# Worked Problems in Nanobody Design: Binding a RelE/ParE-Family Toxin

The target is a RelE/ParE-family toxin of a type II toxin-antitoxin system from Pseudomonadota; the binder is a nanobody. Residues are numbered sequentially along each chain as shown.

Target sequence: MGTKPEVTRRLLVSESAEEDLRSISRYIATESDRATADAIRTGIISHCRRLADLPGTLGTERAELSPGLRSTPHKNYVMYFRYSGDRVEIVNVLDAHRDVAAHFSPQDDNG

Starting binder sequence: QVQLQESGGGLVQPGGSLRLSCAASGTTSDDSTMGWYRQAPGKERELVASISSRGRTKYAESVEGRFTISRDNVKNTLYLQMNSLKPEDTAMYYCRDEFLYSWGQGTQVTVSS

This is the structural model for those sequences.
């Protein structure tokens, strides 16, 4: 076997994931304060980066939601992501109690 | 922390062109939505153009057809090509990383007749 998995993947952040983080930050800032919102946002970003940095394939397969989709929890949130070559795409960051089946409609929007 | 540094601003005549650059440092291996914003004296900061991690672009109506946003993910550099410049485009231009909520310090663009 060739090279060991020392390679870090590039983190690709979707527009949907960016909007999710914006909504989370807004919600927490309203319900608590800006400092708490910033800390939670920073924690989520750090865990997204770890998905790209750690070797192997992480998280739980969620193909029933969308092809190739995986998920991993972080506190009250679940990060949804996909491996694609040398990249990890962050697809969404949703509340752990959200009805995700409706969110990941089988409607095809990929090319 | 990511550090963003804009360059390429300056003084230009109406109808002229400028190319702004935004170099990102302190963050590697990340592709996120990047945007150019501008703020003219006495006005609110407004989005000029954005480009998503997959290359999807959006433009403010006032600049569509004249400005082009692009990025080089190898160099971690964001660009704004500004053509057919008008006095109304005079502003401080900022780049922003929409994932990290980080801003550059800005570069001045002045279009004077």
């Amino acid at each position: 076997m060739g090279t060991k998995p020392e390679v870090t993947r590039r983190l690709l952040v979707s527009e949907s994931a960016e909007e999710d983080l914006r909504s989370i930050s807004r919600y927490i800032a309203t319900e608590s304060d800006r400092a708490t919102a910033d800390a939670i946002r920073t924690g989520i970003i750090s865990h997204c980066r770890r998905l790209a940095d750690l070797p192997g394939t992480l998280g739980t397969e969620r193909a029933e939601l969308s092809p190739g989709l995986r998920s991993t929890p972080h506190k009250n949130y679940v990060m949804y992501f996909r491996y694609s070559g040398d990249r990890v795409e962050i697809v969404n960051v949703l509340d752990a109690h959200r009805d995700v089946a409706a969110h990941f409609s089988p409607q095809d929007d990929n090319g | 922390q990511v550090q963003l540094q804009e360059s390429g601003g300056g003084l230009v005549q109406p109808g002229g062109s400028l190319r702004l650059s935004c170099a990102a440092s302190g963050t590697t291996s990340d592709d996120s939505t990047m945007g150019w914003y501008r703020q003219a004296p006495g006005k609110e900061r407004e989005l000029v153009a954005s480009i998503s991690s997959r290359g999807r672009t959006k433009y403010a109506e006032s600049v569509e057809g004249r400005f082009t946003i692009s990025r080089d993910n190898v160099k971690n550099t964001l660009y704004l090509q500004m053509n057919s410049l008008k006095p109304e485009d005079t502003a401080m231009y900022y780049c922003r990383d929409e994932f990290l909520y980080s801003w550059g310090q800005g570069t001045q663009v002045t279009v004077s007749s």

Every structure and verdict below is computed, not measured: the effect of each mutation is inferred from how favourably a structure prediction model rates the interface.

1. Problem. The running best is the starting design. Its Ser29, in CDR1, lies near the target's Arg10 and Leu11 without firm contact. Is mutating serine 29 to glutamate likely to strengthen binding?
Solution. No, it probably weakens it, and the predicted loss is large. The model cannot place the variant with confidence, so there are no new contacts to read. An acid near Arg10 looks reasonable on charge alone, and the contacts do not explain the result. The running best is unchanged.

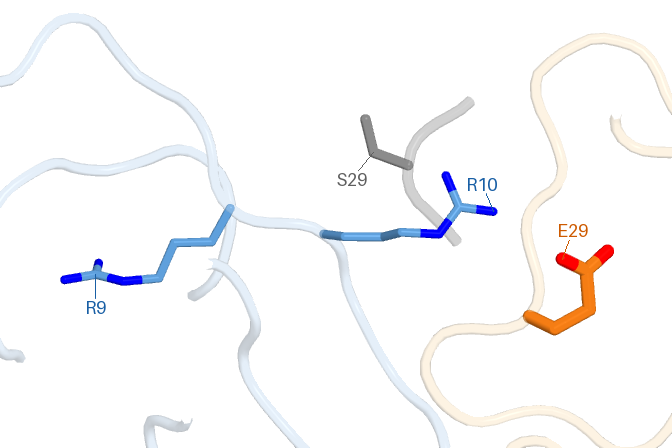
Close-up of serine 29 to glutamate, laid onto the earlier design's pose, with the old side chain in gray, the new one in orange and the target's Arg9 and Arg10 in blue. The close-ups each come from a single predicted structure, whose polar contacts are dashed; only those that persist from model to model count as bonds in the text.

2. Problem. Three mutations come together: aspartate 31 to leucine, arginine 54 to isoleucine and phenylalanine 99 to glutamate. Asp31 (CDR1) forms a salt bridge with the target's Arg10, touches Leu12 and pairs backbone to backbone with Leu11 and Val13. Arg54 (CDR2) touches Leu12 and bridges to Glu89. Phe99 (CDR3) sits among Val13, Glu18, Leu21 and Ile45, and its backbone hydrogen-bonds to Arg41. State whether the set is favourable or unfavourable for binding.
Solution. Unfavourable, by a large predicted margin. No reliable pose emerges. The set removes two charges that face opposite charges and puts a new one among largely nonpolar residues, which may be why it fails, but the shares cannot be separated. The running best stays.

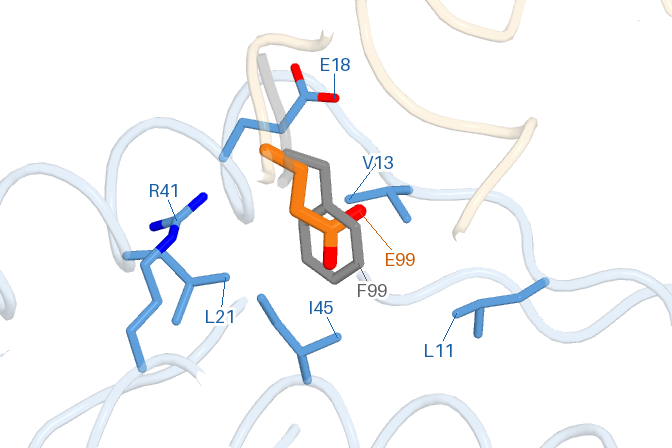
Close-up of phenylalanine 99 to glutamate, laid onto the earlier design's pose, with the target's Leu11, Val13, Glu18, Leu21, Arg41 and Ile45.

3. Problem. The next set is serine 29 to asparagine, aspartate 30 to serine and phenylalanine 99 to methionine. Ser29 again has only loose proximity to the target's Arg10 and Leu11. Asp30 (CDR1) touches Leu11 and forms a salt bridge with Arg49. Phe99 fills the same pocket as before. If these mutations were made, would you call the result a stronger or weaker binder?
Solution. Weaker, with a large predicted drop. The model settles on no dependable arrangement. Serine carries no charge to pair with Arg49, which may contribute, but no single mutation can be blamed. The running best is kept.

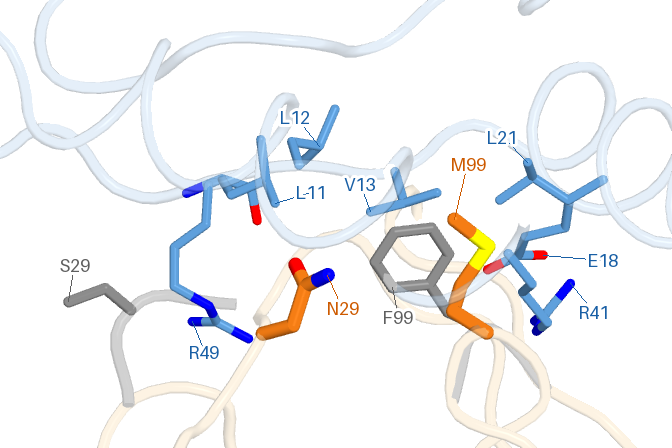
Close-up of phenylalanine 99 to methionine and serine 29 to asparagine, laid onto the earlier design's pose, with the target's Leu11, Leu12, Val13, Glu18, Leu21, Arg41 and Arg49.

4. Problem. This round combines serine 53 to tyrosine, arginine 56 to serine and phenylalanine 99 to leucine. Ser53 (CDR2) touches the target's Leu12, and its side chain hydrogen-bonds to the backbone of Val13. Arg56 (CDR2) forms a salt bridge with Glu15. Phe99 is the CDR3 pocket residue. We are trying to decide which designs to keep, so may I ask whether this variant should bind the target worse than the running best?
Solution. Yes, far worse, according to the prediction. The new side chains cannot be located with any certainty. Serine cannot replace arginine's charge opposite Glu15, a plausible part of the loss, though three changes are tangled together. None is carried forward.

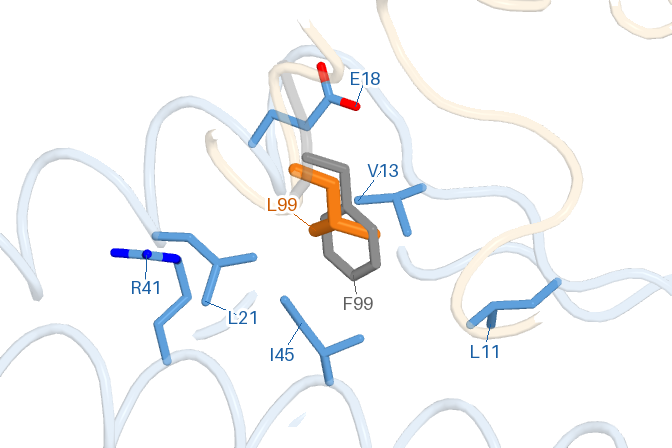
Close-up of phenylalanine 99 to leucine, with the target's Leu11, Val13, Glu18, Leu21, Arg41 and Ile45.

5. Problem. One mutation is tested alone: aspartate 30 to proline. Asp30, in CDR1, rests against the target's Leu11 and forms a salt bridge with Arg49. Does the change confer improved recognition of the target?
Solution. No, recognition worsens, and the predicted fall is large. The modelled pose is too uncertain to yield contacts. Proline is uncharged and cannot answer Arg49, so the lost charge pair is a likely cause. Here nothing else has changed, so the loss belongs to position 30. Asp30 stays in the running best.

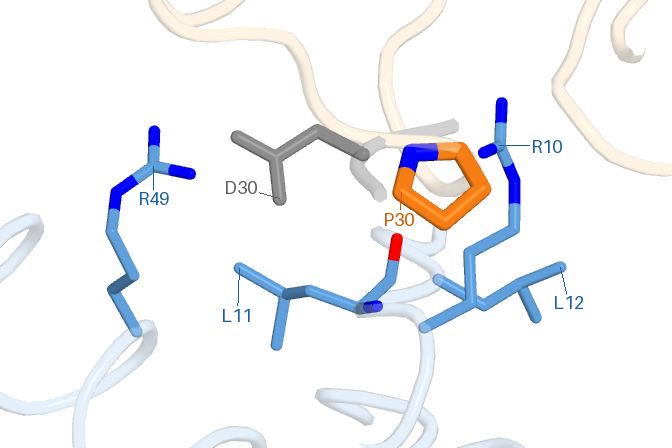
Close-up of aspartate 30 to proline, laid onto the earlier design's pose, with the target's Arg10, Leu11, Leu12 and Arg49.

6. Problem. Tyr101, in CDR3, lies against two of the target's arginines, Arg22 and Arg41. Is mutating tyrosine 101 to proline likely to strengthen binding?
Solution. No, it probably weakens it, with a large predicted loss. Again the model offers no trustworthy placement. The mutation removes an aromatic side chain and also introduces a rigid residue, and the contacts do not show which matters. The running best is still the starting design.

7. Problem. Asp31, in CDR1, bridges to the target's Arg10, touches Leu12 and shares backbone hydrogen bonds with Leu11 and Val13. State whether mutating aspartate 31 to glutamate is favourable or unfavourable for binding.
Solution. Favourable: the predicted improvement is plain. Glu31 keeps the backbone pairing and the bridge to Arg10, and adds a salt bridge to Arg87. Elsewhere, the backbone hydrogen bond from the binder's Thr28 to Arg49 is lost. Glutamate has the same charge as aspartate on a longer side chain, which may let it reach the second arginine. Glu31 is carried forward in the new running best.

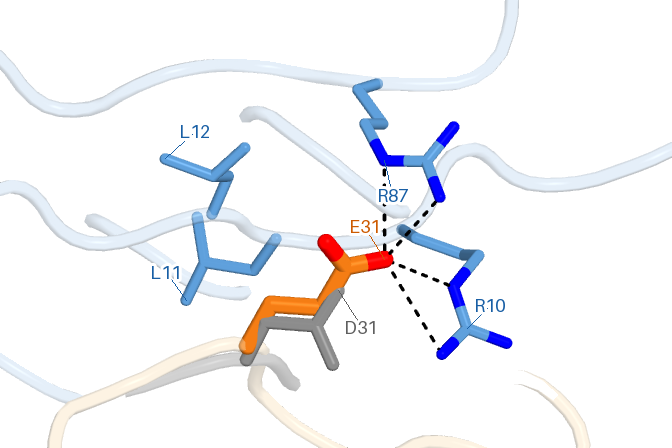
Close-up of aspartate 31 to glutamate, with the target's Arg10, Leu11, Leu12 and Arg87.

8. Problem. Three mutations are made to the new running best: glutamate 31 to aspartate, which undoes the last change, arginine 54 to leucine and phenylalanine 99 to tyrosine. Glu31 bridges to the target's Arg10 and Arg87. Arg54 bridges to Glu89. Phe99 now sits among Leu11, Val13, Leu21, Ile45 and Cys48, its backbone still bonded to Arg41. If the set were made, would you call the result a stronger or weaker binder?
Solution. Weaker, and by a wide predicted margin. No firm pose is found. Asp31 was already present in the starting design, which the model placed well, so suspicion falls on the other two. Leucine has no charge for Glu89, one possible reason. Glu31, Arg54 and Phe99 all remain.

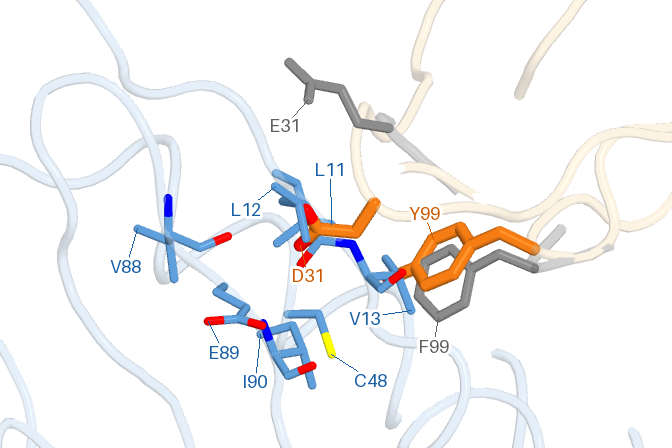
Close-up of phenylalanine 99 to tyrosine and glutamate 31 to aspartate, laid onto the earlier design's pose, with the target's Leu11, Leu12, Val13, Cys48, Val88, Glu89 and Ile90.

9. Problem. The set is serine 29 to threonine, threonine 33 to phenylalanine and phenylalanine 99 to leucine. Ser29 has no firm partner. Thr33 (CDR1) hydrogen-bonds to the target's Glu18 through both its backbone and its side chain. Phe99 occupies the nonpolar pocket. To decide whether to keep this variant, may I ask if it should bind the target worse than the running best?
Solution. Yes, much worse, by the model's estimate. The interface is not resolved clearly enough to list contacts. Phenylalanine's side chain cannot hydrogen-bond to Glu18, which may hurt, but the round does not isolate it. The running best is untouched.

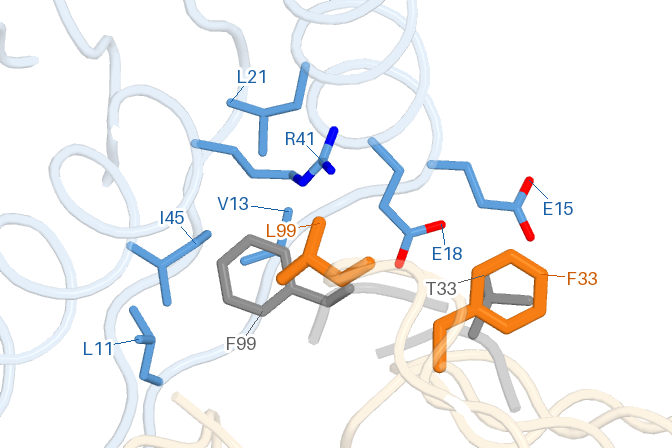
Close-up of phenylalanine 99 to leucine and threonine 33 to phenylalanine, with the target's Leu11, Val13, Glu15, Glu18, Leu21, Arg41 and Ile45.

10. Problem. Now serine 32 becomes glutamine, threonine 33 becomes serine and serine 53 becomes glycine. Ser32 (CDR1) rests against the target's Val13. Thr33 holds Glu18 with its two kinds of hydrogen bond. Ser53 touches Leu12 and bonds through its side chain to the backbone of Val13. Does the set confer improved recognition of the target?
Solution. No, recognition worsens, with a large predicted loss. The variant gets no settled pose. Glycine has no side chain with which to hold Val13's backbone, a possible factor, yet the three effects cannot be told apart. All three original residues stay.

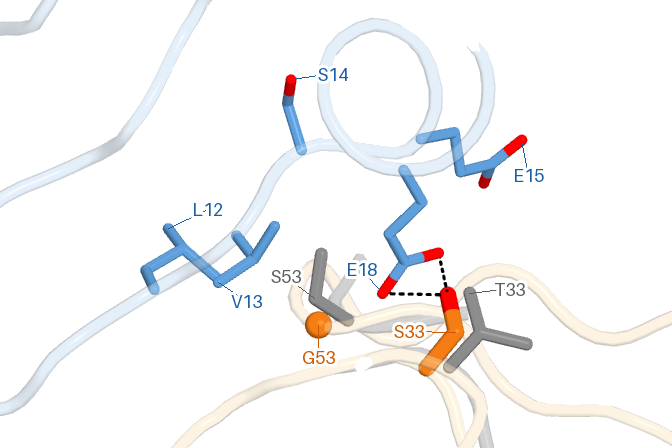
Close-up of threonine 33 to serine and serine 53 to glycine, with the target's Leu12, Val13, Ser14, Glu15 and Glu18.

11. Problem. This round joins serine 29 to isoleucine, arginine 54 to tyrosine and leucine 100 to tyrosine. Ser29 is only near the target's Arg10 and Leu11. Arg54 bridges to Glu89. Leu100 (CDR3) rests against Ile45. Is the set likely to strengthen binding?
Solution. Yes, likely: the predicted gain is plain. Tyr54 touches Leu12 and Ser14 and hydrogen-bonds to Glu89; Tyr100 keeps Ile45; Ile29 finds no steady partner. Nearby, Asp30 exchanges Arg49 for Arg10 and Arg87, while Glu31 gains contact with Leu11 but loses its bridge to Arg10 and its backbone bond to Leu11. Tyrosine is polar enough to keep a link to Glu89, which may help explain why losing arginine is tolerated. The credit belongs to the set, and all three mutations are carried forward.

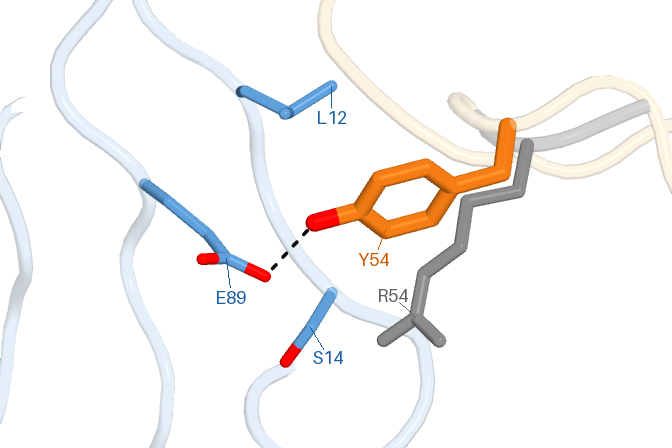
Close-up of arginine 54 to tyrosine, with the target's Leu12, Ser14 and Glu89.

12. Problem. Next come threonine 33 to alanine, glutamate 98 to serine and tyrosine 100 to tryptophan. Thr33 hydrogen-bonds to the target's Glu18. Glu98 (CDR3) forms a salt bridge with Arg22, and its backbone bonds to Arg41. Tyr100 rests against Ile45. State whether the set is favourable or unfavourable for binding.
Solution. Unfavourable, with a large predicted penalty. The model loses its grip on the pose. Alanine cannot make Thr33's side-chain hydrogen bond and serine cannot make Glu98's charge pair, so lost polar partners are a reasonable guess, without a verdict on each. The running best stays as it was.

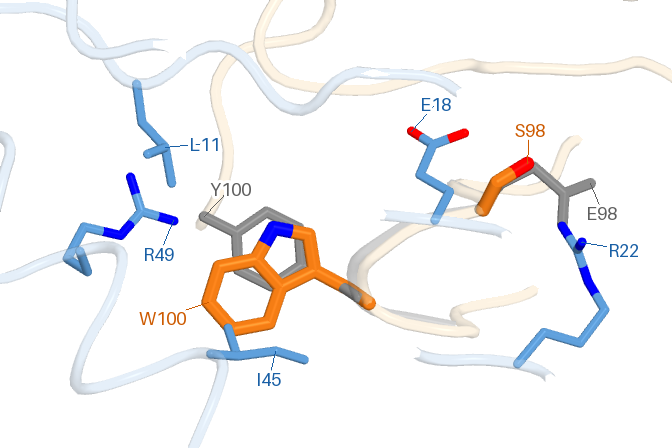
Close-up of tyrosine 100 to tryptophan and glutamate 98 to serine, with the target's Leu11, Glu18, Arg22, Ile45 and Arg49.

13. Problem. The mutations are serine 32 to valine, tyrosine 54 to arginine, which restores the starting residue, and tyrosine 101 to glycine. Ser32 touches the target's Val13. Tyr54 touches Leu12 and Ser14 and bonds to Glu89. Tyr101 lies against Arg22 and Arg41. If they were made, would you call the result a stronger or weaker binder?
Solution. Stronger, by a plain predicted step. Val32 still meets Val13, Arg54 regains its salt bridge with Glu89, and Gly101 is left with little more than proximity to Arg41. Elsewhere, Glu31's side chain bonds to the backbone of Leu11, the binder's Lys58 bridges to Glu15, and Phe99 touches Glu18. Valine's nonpolar side chain suits Val13, which may help, but the gain is shared. Losing Tyr101 is evidently tolerable in this company. All three are carried forward.

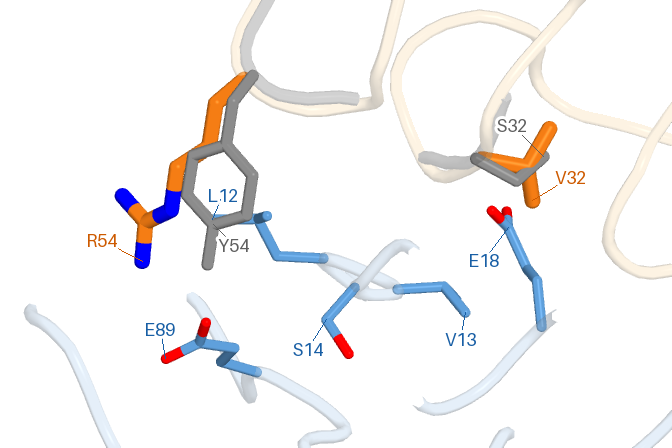
Close-up of tyrosine 54 to arginine and serine 32 to valine, with the target's Leu12, Val13, Ser14, Glu18 and Glu89.

14. Problem. Ser53, in CDR2, hydrogen-bonds through its side chain to the backbone of the target's Val13. Should the serine 53 to arginine variant bind the target worse than the running best, and so be set aside?
Solution. Yes, far worse, if the prediction holds. No convincing pose is returned. Arginine brings both bulk and positive charge to a place held by a small neutral residue; either might disturb the fit, and the contacts do not say which. Ser53 stays.

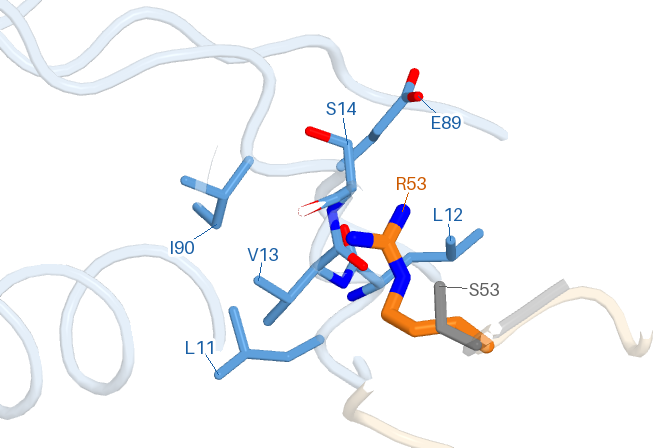
Close-up of serine 53 to arginine, laid onto the earlier design's pose, with the target's Leu11, Leu12, Val13, Ser14, Glu89 and Ile90.

15. Problem. Three mutations are combined: valine 32 to glycine, serine 52 to glutamine and serine 53 to tyrosine. Val32 touches the target's Val13, Ser52 (CDR2) touches Glu15, and Ser53 bonds to Val13's backbone. Does the set confer improved recognition of the target?
Solution. No, recognition worsens, and the predicted loss is large. The binder is modelled in a different pose: Tyr53 now touches the target's Lys75 and Asn76, while Gly32 and Gln52 have no steady partner. Glycine offers no side chain to meet Val13, which may weaken the original docking. The running best is unchanged.

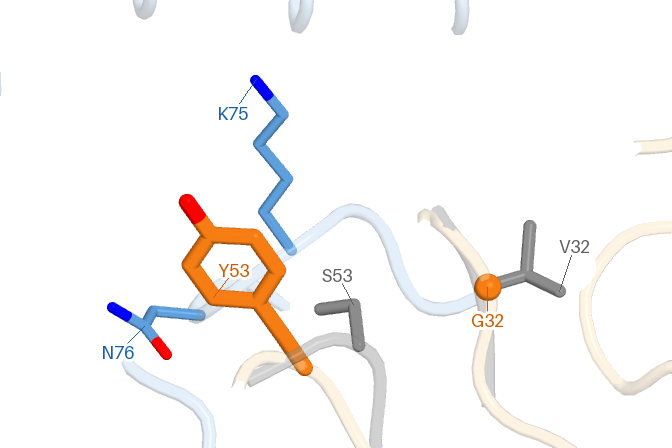
Close-up of serine 53 to tyrosine and valine 32 to glycine, with the old binder laid onto the new pose and the target's Lys75 and Asn76.

16. Problem. The set is threonine 28 to arginine, aspartate 30 to glutamate and serine 53 to threonine. Thr28 (CDR1) lies close to the target's Arg10 without a firm contact, Asp30 forms a salt bridge with the same Arg10, and Ser53 holds the backbone of Val13. Is this likely to strengthen binding?
Solution. No, it probably weakens it, again by a large predicted amount. The pose is not dependable. Glutamate keeps the charge of residue 30 and threonine keeps a hydroxyl at 53, so a new positive charge beside Arg10 is a natural suspect, though unproven. Nothing is carried forward.

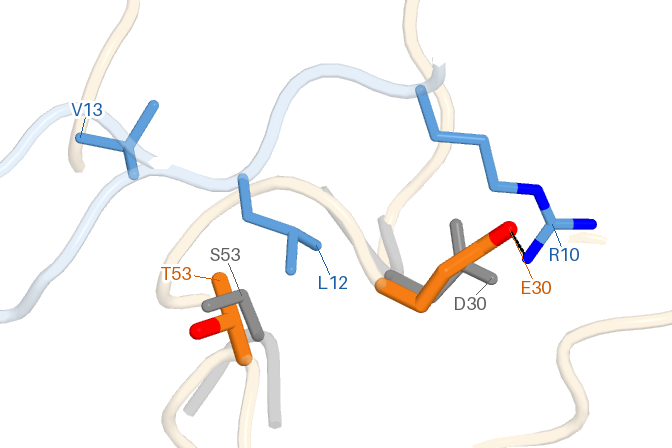
Close-up of aspartate 30 to glutamate and serine 53 to threonine, with the target's Arg10, Leu12 and Val13.

17. Problem. Serine 53 to tyrosine is now tested alone. Ser53's side chain bonds to the backbone of the target's Val13. State whether the mutation is favourable or unfavourable for binding.
Solution. Neither; it looks neutral in the prediction. Tyr53 touches Leu12, Val13 and Glu89 and hydrogen-bonds to Glu89. In exchange, Ser53's bond goes, Glu31 shifts its contacts from Leu11 to Leu12, and Arg54 loses Leu12, while Phe99 gains Leu11. Gains and losses may simply offset. This also suggests that the collapse in round 15, made from the same running best, needs valine 32 to glycine, serine 52 to glutamine or both. The running best keeps Ser53.

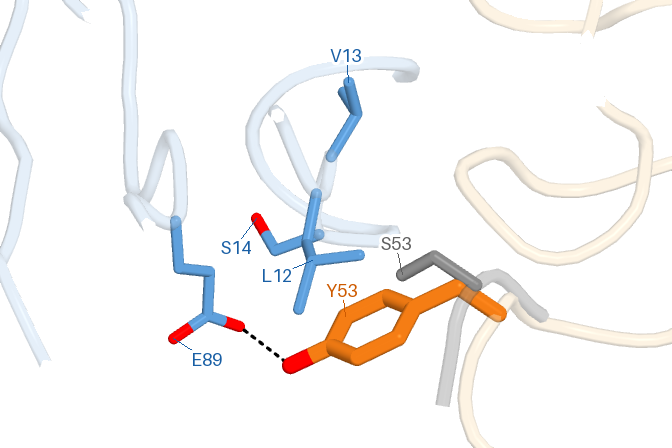
Close-up of serine 53 to tyrosine, with the target's Leu12, Val13, Ser14 and Glu89.

18. Problem. Serine 53 becomes glutamate, arginine 96 becomes phenylalanine and phenylalanine 99 becomes isoleucine. Ser53 holds the backbone of the target's Val13. Arg96 (CDR3) sits close to the like-charged Arg22. Phe99 nestles among Val13, Glu18, Leu21, Ile45 and Cys48, with its backbone bonded to Arg41. If the set were made, would you call the result a stronger or weaker binder?
Solution. Weaker, with a large predicted fall. No pose can be trusted. Removing Arg96's unfavourable charge does not rescue the set. Isoleucine is nonpolar but lacks an aromatic ring, so it may fill Phe99's pocket less well; the separate effects remain unknown. The running best stands.

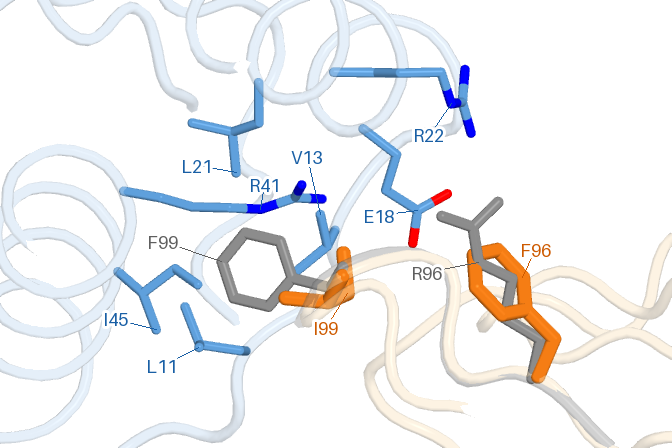
Close-up of phenylalanine 99 to isoleucine and arginine 96 to phenylalanine, laid onto the earlier design's pose, with the target's Leu11, Val13, Glu18, Leu21, Arg22, Arg41 and Ile45.

19. Problem. Thr33, in CDR1, hydrogen-bonds to the target's Glu18 through both backbone and side chain. Should the threonine 33 to arginine variant bind the target worse than the running best?
Solution. Yes, much worse, as predicted. The variant's placement is unclear. Opposite charge might seem to suit Glu18, but arginine is far larger than threonine and may not fit; the contacts cannot confirm this. Thr33 is kept.

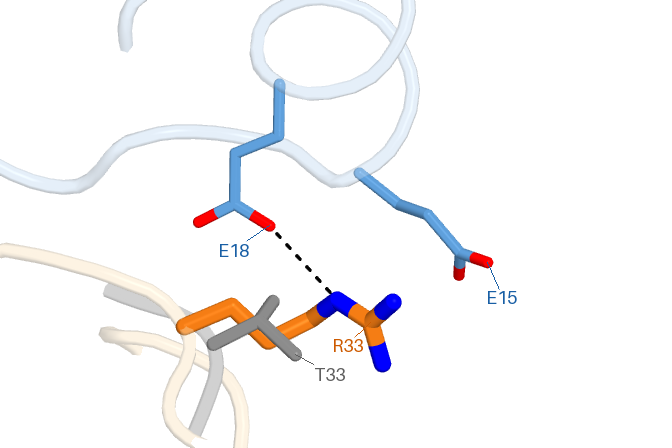
Close-up of threonine 33 to arginine, with the target's Glu15 and Glu18.

The overall best is therefore the design from round 13, predicted to be far better than the start. It differs by Ile29, Glu31, Val32, Tyr100 and Gly101.

Final binder sequence: QVQLQESGGGLVQPGGSLRLSCAASGTTIDEVTMGWYRQAPGKERELVASISSRGRTKYAESVEGRFTISRDNVKNTLYLQMNSLKPEDTAMYYCRDEFYGSWGQGTQVTVSS

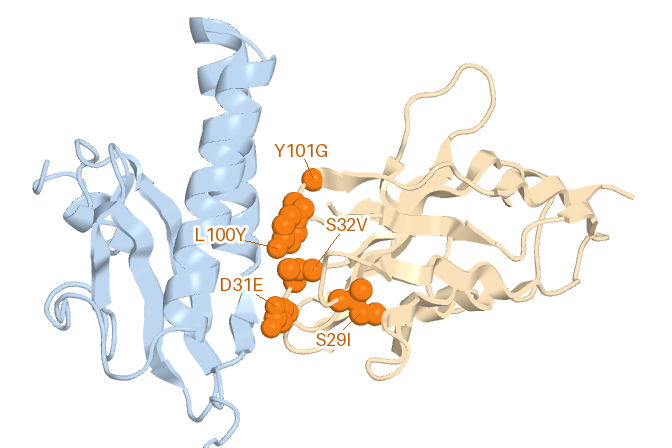
The whole final complex, with the target in pale blue, the binder in pale orange and the side chains that differ from the start as orange spheres.

What does this target want from a binder? The predictions favor acids in CDR1 facing its arginines: Asp30 bridges to Arg10 and Glu31 to Arg49 in the final model. Proline at 30 fails alone, and glutamate at 31 improves on aspartate alone. Beside them, a small nonpolar residue at 32 suits Val13, and Thr33 is best left to hold Glu18; arginine there fails alone, and the other replacements fail only in sets.

In CDR2, positive charge answers Glu15 and Glu89 through Arg54, Arg56 and Lys58. Tyrosine at 54 is also accepted within a successful set. Position 53 takes serine or tyrosine about equally, but not arginine.

In CDR3, the predictions favor keeping phenylalanine at 99 in its largely nonpolar pocket. Every set that replaces it fails, although it is never tested alone. Glu98 pairs with Arg22, and Tyr100 meets Ile45. At 101, glycine is accepted within a set, while proline fails alone.

What to avoid, on these predictions, is proline at 30 or 101, a bulky charged residue at 33 or 53, and glutamate at 29. The causes remain inferences, and real binding remains untested.